# Side-chain replacements in a minibinder against a DUF4298 protein

The site on this DUF4298 domain-containing protein from Betaproteobacteria posed a mixed chemical problem. Its helices presented tryptophans, tyrosines and leucines among polar and charged side chains, while its loops carried several aspartates. A binder had to cover the nonpolar surface without leaving buried polar groups unpaired.

Target sequence: MAHHPDMHNMQNRINHIQSRYREWCALLPELEADLARWQQAAELINELDGFYTGGEYLALHEALENGASLDLTTPGEHSIMSQDALWTAYTDFQRIAWQRLRLATEALDPQTD

Starting minibinder, 63 residues: LEENKKRVAELLARIQELVDLIGGTSSGKLIREYIAELLENADEAEVLFYKVARAFHDIIQGR

A model of the two together, with the target as the first chain:
């Protein structure tokens, strides 16, 4: 053992790789949960987009301009009837969706270096 | 507007086809070629997708 530095180096490599693998094993369940959260976010955005672009937003906006007694108070957050709240939600989701696509394809690229 | 929506649909359909082609081969050379085309289509699709969405948003906001 003392005259075989190759055994020391081999053990160091094993220990290092074992540590990286342990880190991966800890990340895996978080990545799986993230997929589920992404699907939930897509469902939420689809519903909000349907309200915003499907005619219901405009109908409610017109009713409010005509004096409808609707309560829009929502402390600590933007109203869905504001000019940009639903637009921003949509564009934020789209930006992240495009980023995820590019990151996924980069990870699958077989190129080295 | 309708032309941009049609082009976006075509680009997204091609992207899905490229995903299928990547998953169906073990050739690293083909995979890299498909990924390069996929990313090029994604760049165009993102730009057009935003243009369509922005135009609809402007209409909804009354300008």
């Amino acid at each position: 053992m003392a005259h075989h530095p190759d055994m020391h180096n081999m053990q160091n490599r094993i220990n290092h790789i074992q540590s990286r693998y342990r880190e991966w094993c800890a990340l895996l369940p978080e990545l799986e949960a993230d997929l589920a959260r992404w699907q939930q976010a897509a469902e939420l955005i689809n519903e909000l987009d349907g309200f915003y672009t499907g005619g219901e937003y405009l109908a409610l906006h017109e009713a409010l301009e005509n004096g409808a007694s609707l309560d829009l108070t929502t402390p600590g957050e933007h109203s869905i009837m504001s000019q940009d709240a639903l637009w921003t939600a949509y564009t934020d989701f789209q930006r992240i969706a495009w980023q995820r696509l590019r990151l996924a394809t980069e990870a699958l690229d077989p190129q080295t270096d | 507007l309708e032309e941009n929506k049609k082009r976006v649909a075509e680009l997204l359909a091609r992207i899905q086809e490229l995903v299928d082609l990547i998953g169906g081969t073990s050739s690293g050379k083909l995979i890299r070629e498909y990924i390069a085309e996929l990313l090029e289509n994604a760049d165009e699709a993102e730009v057009l997708f935003y243009k369509v969405a922005r135009a609809f948003h402007d209409i909804i906001q009354g300008r």

All structures and binding outcomes here were predicted by computer, and none was measured. Replacements refer to the binder and lay in its second helix unless stated otherwise.

## 1. R54T/F56I

The starting design could not be placed reliably on the target, so its Arg54 and Phe56 had no assignable partners. The mutant ranked higher and became the current lead. Thr54 grazed target Trp87, and Ile56 rested against target Thr53. Smaller side chains may have let the helix settle, though neither replacement was tested alone.

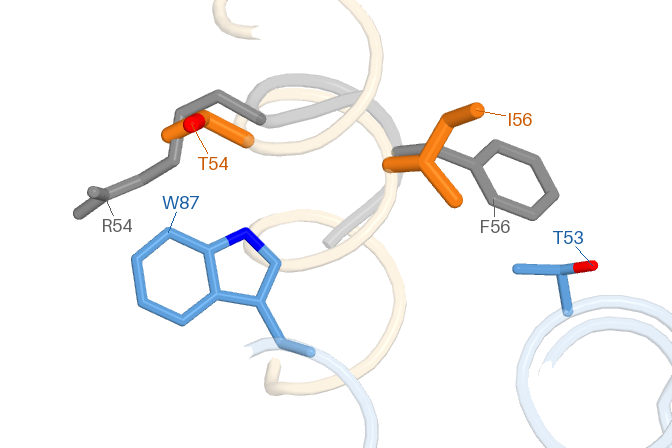
R54T/F56I beside target Thr53 and Trp87, with old side chains in gray, new ones in orange and target residues in blue. Dashes in these pictures mark polar contacts in a single prediction; the text counts only contacts that most of the models share.

## 2. T54S/H57R

Binder Thr54 had brushed target Trp87, while His57 lay against that ring and hydrogen-bonded to target Tyr52 and Asp84. The pair of replacements was predicted to destabilize the complex severely. No reliable pose remained. Arginine may have been too long to reproduce the histidine's bonds, but the serine could also have contributed.

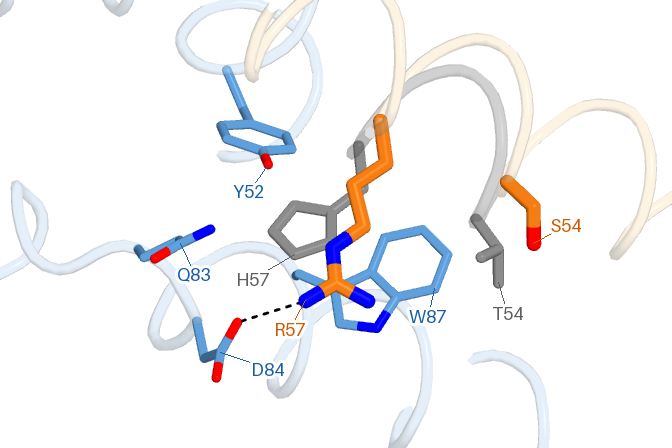
T54S/H57R with target Tyr52, Gln83, Asp84 and Trp87.

## 3. Q61L

Near the end of the helix, binder Gln61 had hydrogen-bonded to target Tyr52 and Tyr57 and leaned on target Gln83. Leucine was computed to be highly unfavorable. The binder's placement became uncertain, plausibly because a hydrocarbon side chain offered the tyrosines no hydrogen-bonding partner.

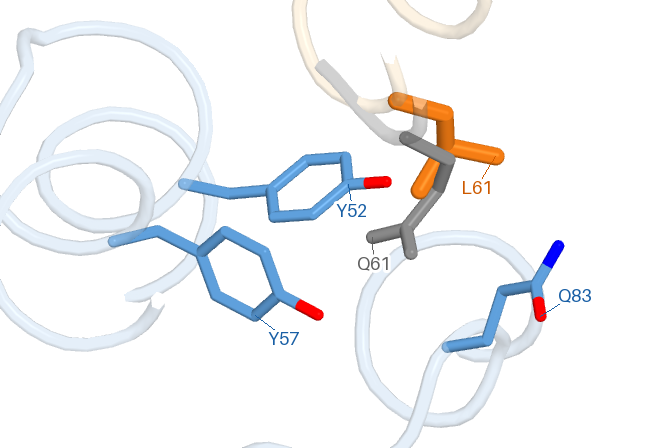
Q61L with target Tyr52, Tyr57 and Gln83.

## 4. L39F/H57F

Binder Leu39 had contacted target Arg102, and His57 had bridged target Tyr52 and Asp84. This mutant ranked far lower than the current lead and had no dependable pose. Phenylalanine kept a ring at position 57 but lacked the hydrogen-bonding nitrogens, a likely cost that could not be separated from the added bulk at 39.

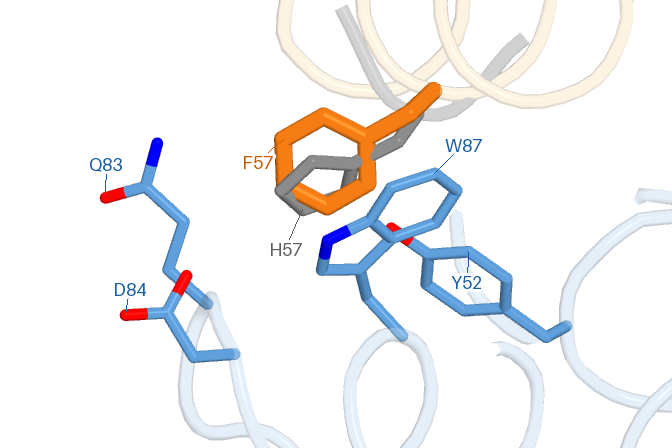
H57F with target Tyr52, Gln83, Asp84 and Trp87.

## 5. A42S/H57F

Here the replacement of binder His57, the partner of target Tyr52 and Asp84, was paired with one at Ala42, which had touched target Trp98. The mutant was expected to be a much weaker binder, and its position was unresolved. Suspicion fell on the repeated H57F, although serine's hydroxyl may also have suited the tryptophan poorly.

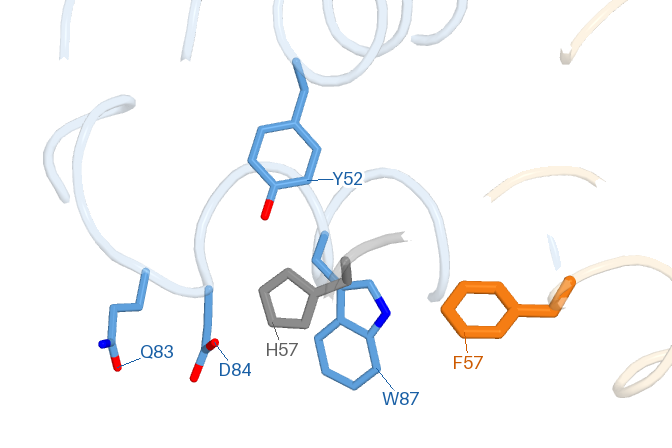
H57F laid onto the earlier design's pose, with target Tyr52, Gln83, Asp84 and Trp87.

## 6. I15E

From the binder's first helix, Ile15 had reached target Trp98. Glutamate was predicted to diminish binding sharply. No trustworthy arrangement emerged. A carboxylate probably paid a high price for shedding water beside the indole, and it may also have disturbed packing between the binder's helices.

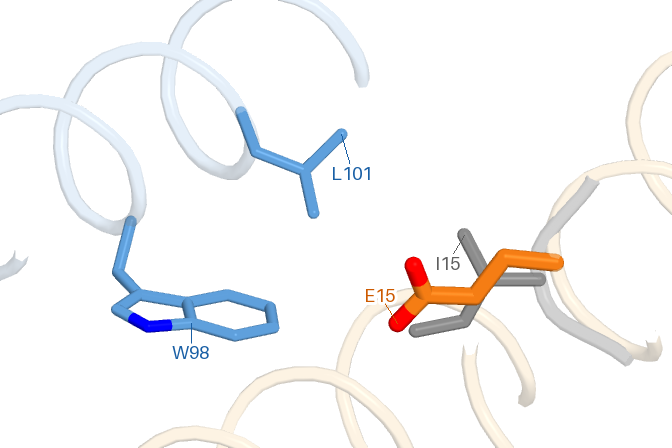
I15E laid onto the earlier design's pose, with target Trp98 and Leu101.

## 7. Q61S

Serine replaced binder Gln61, the hydrogen-bonding partner of target Tyr52 and Tyr57. The mutant ranked far lower and could not be positioned with confidence. Polarity alone appeared insufficient, since serine was probably too short to reach the tyrosines.

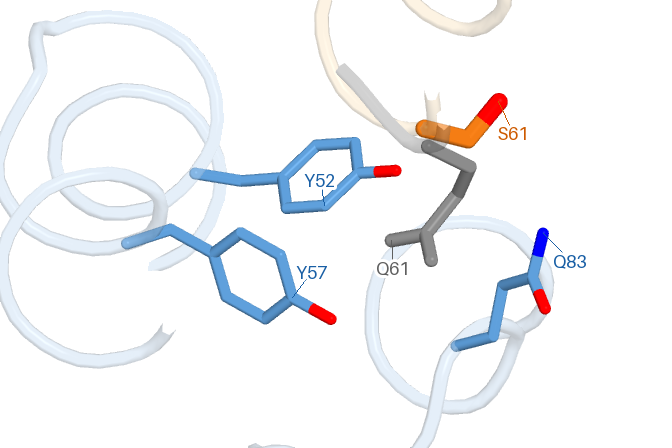
Q61S with target Tyr52, Tyr57 and Gln83.

## 8. F49Y/Y50E

Binder Phe49 had rested on target Gln94, and its neighbor Tyr50 on target Thr91. Together the replacements were computed to be strongly unfavorable, leaving no settled pose. Trading the ring at 50 for a charge may have removed useful packing, but the new hydroxyl at 49 could not be cleared of blame.

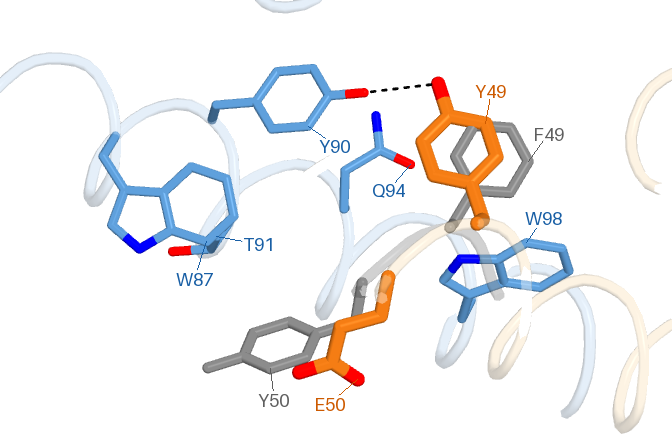
F49Y/Y50E with target Trp87, Tyr90, Thr91, Gln94 and Trp98.

## 9. H57Y

This replacement changed only binder His57, which had sat against target Trp87 while bonding to Tyr52 and Asp84. Tyrosine was predicted to destabilize the complex greatly. The binding geometry became uncertain. A polar aromatic was evidently not enough, suggesting that histidine's compact size and the placement of its nitrogens mattered.

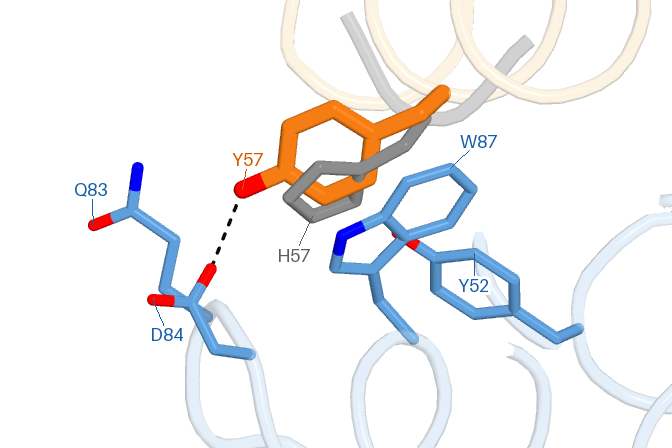
H57Y with target Tyr52, Gln83, Asp84 and Trp87.

## 10. G28W/R32I

Facing the target's C-terminal loop, binder Gly28 had just reached target Pro110, and Arg32 had contacted target Pro110 and Thr112. The mutant ranked lower, with no reliable pose to inspect. Bulky hydrophobic groups may have been a poor match for this largely polar, acidic loop.

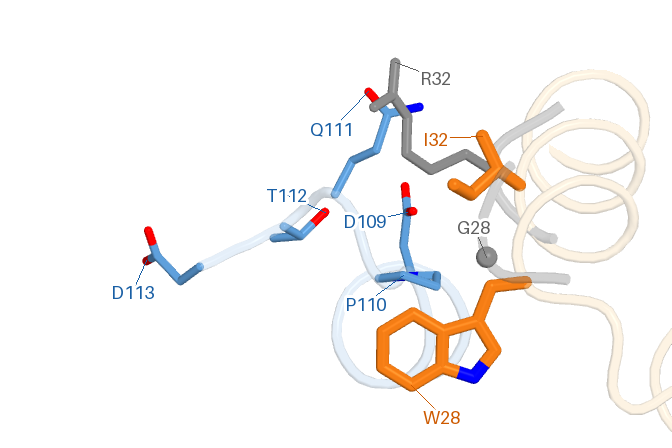
G28W/R32I with the target loop from Asp109 to Asp113.

## 11. I35T

Binder Ile35 had nestled against target Leu108 and Asp109. Threonine left the ranking essentially unchanged and was not carried forward. It contacted target Thr105 and Asp109, while binder Arg32 lost touch with target Pro110. The position seemed to tolerate a smaller, more polar branched residue.

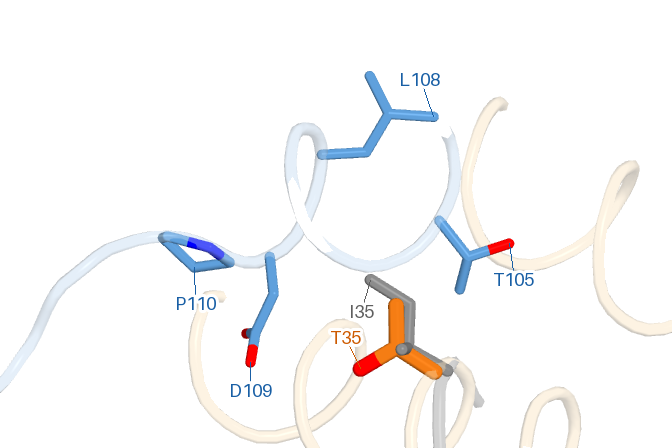
I35T with target Thr105, Leu108, Asp109 and Pro110.

## 12. I60Y

Binder Ile60 had fitted among target Tyr52, Thr53, Tyr57 and Leu58. The tyrosine mutant was expected to be a far weaker binder. Its placement was unresolved, probably because this cluster could not accommodate a long, rigid ring in place of a compact aliphatic group.

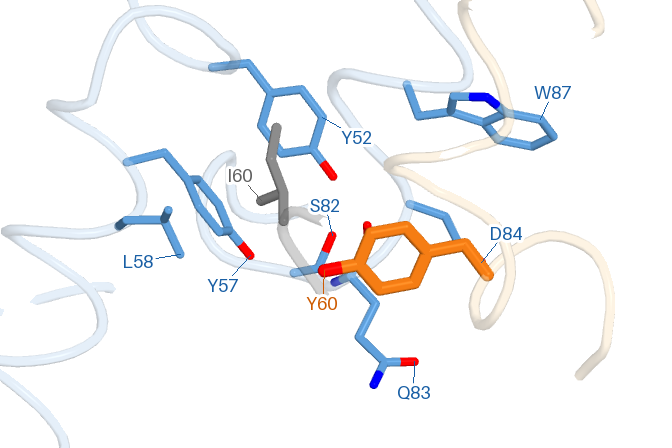
I60Y laid onto the earlier design's pose, with target residues including Tyr52, Tyr57, Leu58 and Trp87.

## 13. L39V/E46G

Binder Leu39 had lain against target Arg102, while Glu46 formed a salt bridge with that arginine and touched target Trp98. The replacements were predicted to diminish binding, and no dependable pose remained. Glycine removed the carboxylate and may have loosened the helix, though the shorter valine could have cost packing too.

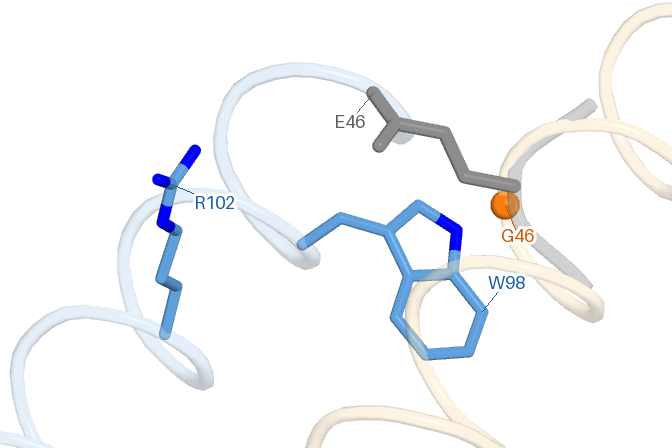
E46G with target Trp98 and Arg102.

## 14. F49Q/I56E

Binder Phe49 had contacted target Gln94, and Ile56 had contacted target Thr53. The pair was computed to be favorable, and this mutant became the current lead. Gln49 hydrogen-bonded to target Trp98, Glu56 only skimmed target Thr53, and binder Leu38 lost contact with target Thr105. The new bond may have outweighed the lost packing, but neither replacement could be credited alone.

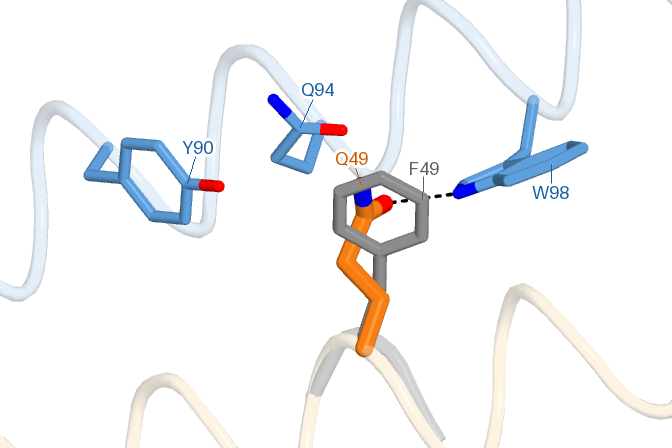
F49Q with target Tyr90, Gln94 and Trp98.

## 15. G28N

Lacking a side chain, binder Gly28 had made only glancing contact with target Pro110. Asparagine was predicted to boost binding greatly and was kept in the current lead. It lay against target Pro110 and Asp113 and hydrogen-bonded to the backbone of Thr112, while binder Lys29 gained contact with target Asp113. The small amide probably helped hold the loop against the binder.

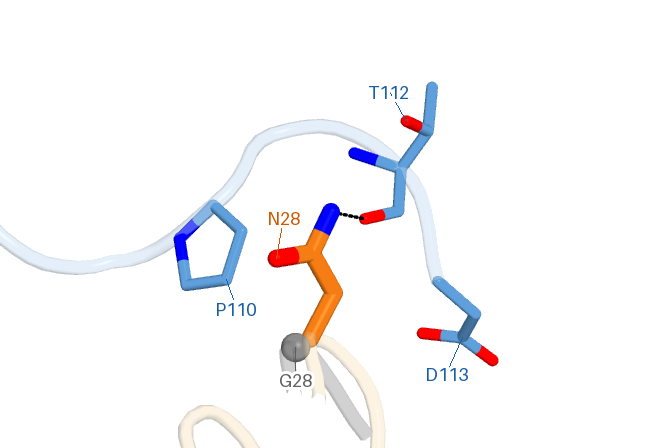
G28N with target Pro110, Thr112 and Asp113.

## 16. K29E/I60N

Binder Lys29 had touched target Asp113, and Ile60 had sat among target Tyr52, Thr53, Tyr57 and Leu58. The mutant ranked far lower. Glu29 found no steady partner, and binder Asn28 and Arg32 lost their links to the target's last residues. Asn60 bonded to the backbone of target Tyr52 and still touched both tyrosines, but not Thr53 or Leu58. Charge repulsion and reduced nonpolar packing may both have contributed.

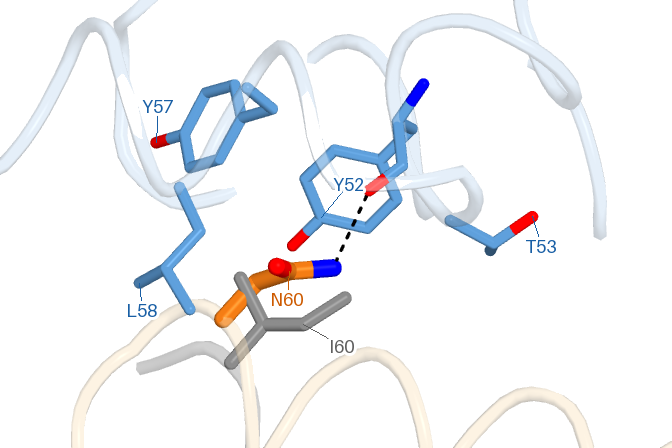
I60N with target Tyr52, Thr53, Tyr57 and Leu58.

## 17. R32K/E46Y

Binder Arg32 and Glu46 had formed salt bridges with target Asp113 and Arg102, respectively. Replacing them was computed to be unfavorable. Lys32 paired instead with target Asp109 and bonded to the Pro110 backbone, while Tyr46 lay against target Arg95 and Trp98. Among other shifts, binder Lys29 left target Asp113, and binder Gln49 lost a hydrogen bond to target Gln94. The new contacts apparently did not make up for the original pairings.

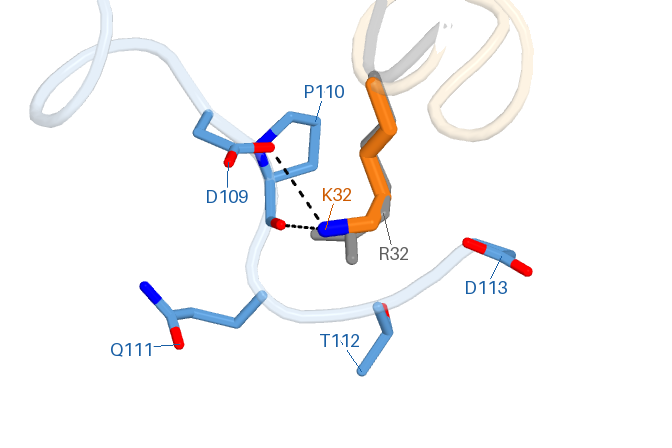
R32K with the target loop from Asp109 to Asp113.

## 18. R32V/D43I

Binder Arg32 had paired with target Asp113, and binder Asp43 with target Arg102. The two hydrophobic replacements were predicted to destabilize the complex substantially. Val32 touched target Pro110 and Gln111, Ile43 made no lasting contact, and binder Asn28 and Lys29 lost their hold on the end of the target loop. Removing complementary charges was the likely cause, with each replacement's share unknown.

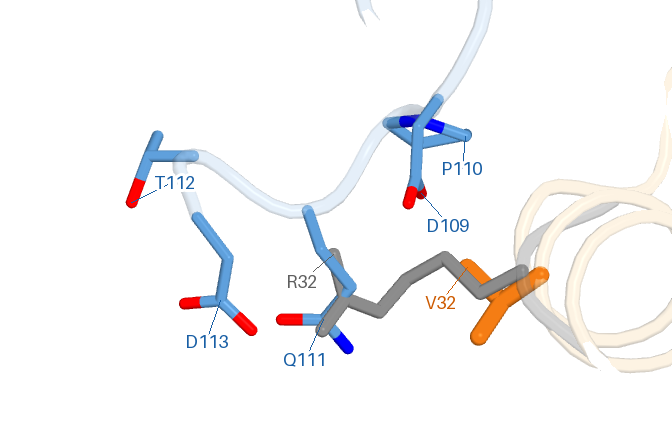
R32V with the target loop from Asp109 to Asp113.

## 19. Q61M

Binder Gln61 had hydrogen-bonded to target Tyr52, Tyr57 and the backbone of Gln83. The methionine mutant was expected to be a weaker binder. Met61 still touched target Tyr57 and Gln83 but made none of those bonds, and binder Arg63 lost its links to target Gln83 and Asp84. As the leucine and serine mutants also suggested, this position seemed to need both reach and hydrogen bonding.

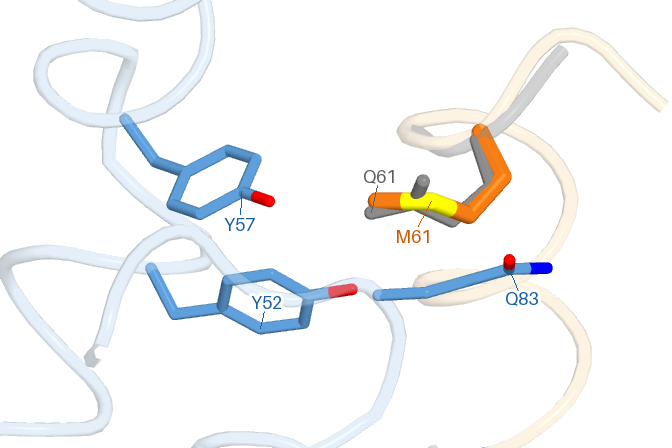
Q61M with target Tyr52, Tyr57 and Gln83.

## The final design and the target's preferences

The best design overall was mutant 15, which ranked far higher than the start and differed from it by G28N/F49Q/R54T/F56E.

Final sequence: LEENKKRVAELLARIQELVDLIGGTSSNKLIREYIAELLENADEAEVLQYKVATAEHDIIQGR

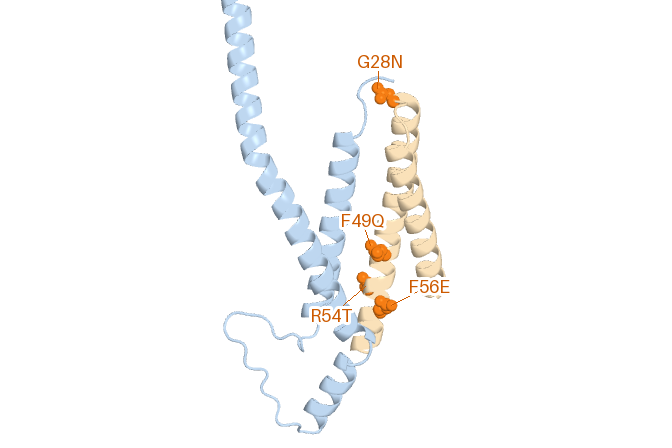
The final complex, with the target in pale blue, the binder in pale orange and side chains that differ from the start as orange spheres.

The predictions favored a long helix matched to each region it crossed. At its C-terminal end, they favored histidine at binder position 57 to bridge target Tyr52 and Asp84, a compact hydrophobe such as isoleucine at 60, and glutamine at 61 to bond with the target's tyrosines. Every mutant that altered one of these ranked lower.

In the middle, the favored design surrounded target Trp98 with nonpolar binder residues Leu12, Ile15, Ala42 and Ala45, and offered it a hydrogen bond from Gln49. Binder Asp43 and Glu46 paired with target Arg102, and binder Tyr50 covered target Trp87 and Thr91. Most of these preferences were less certain, because the positions were changed in pairs or not at all.

At the target's acidic tail, the predictions favored a small amide at binder position 28, supported by positive Lys29 and Arg32, while position 35 tolerated threonine. They argued against a charge at 15, a large ring at 60 and the loss of hydrogen bonds at 57 or 61. More tentatively, they disfavored hydrophobic residues at 28 and 32, an acid at 29, and removal of the acids facing target Arg102.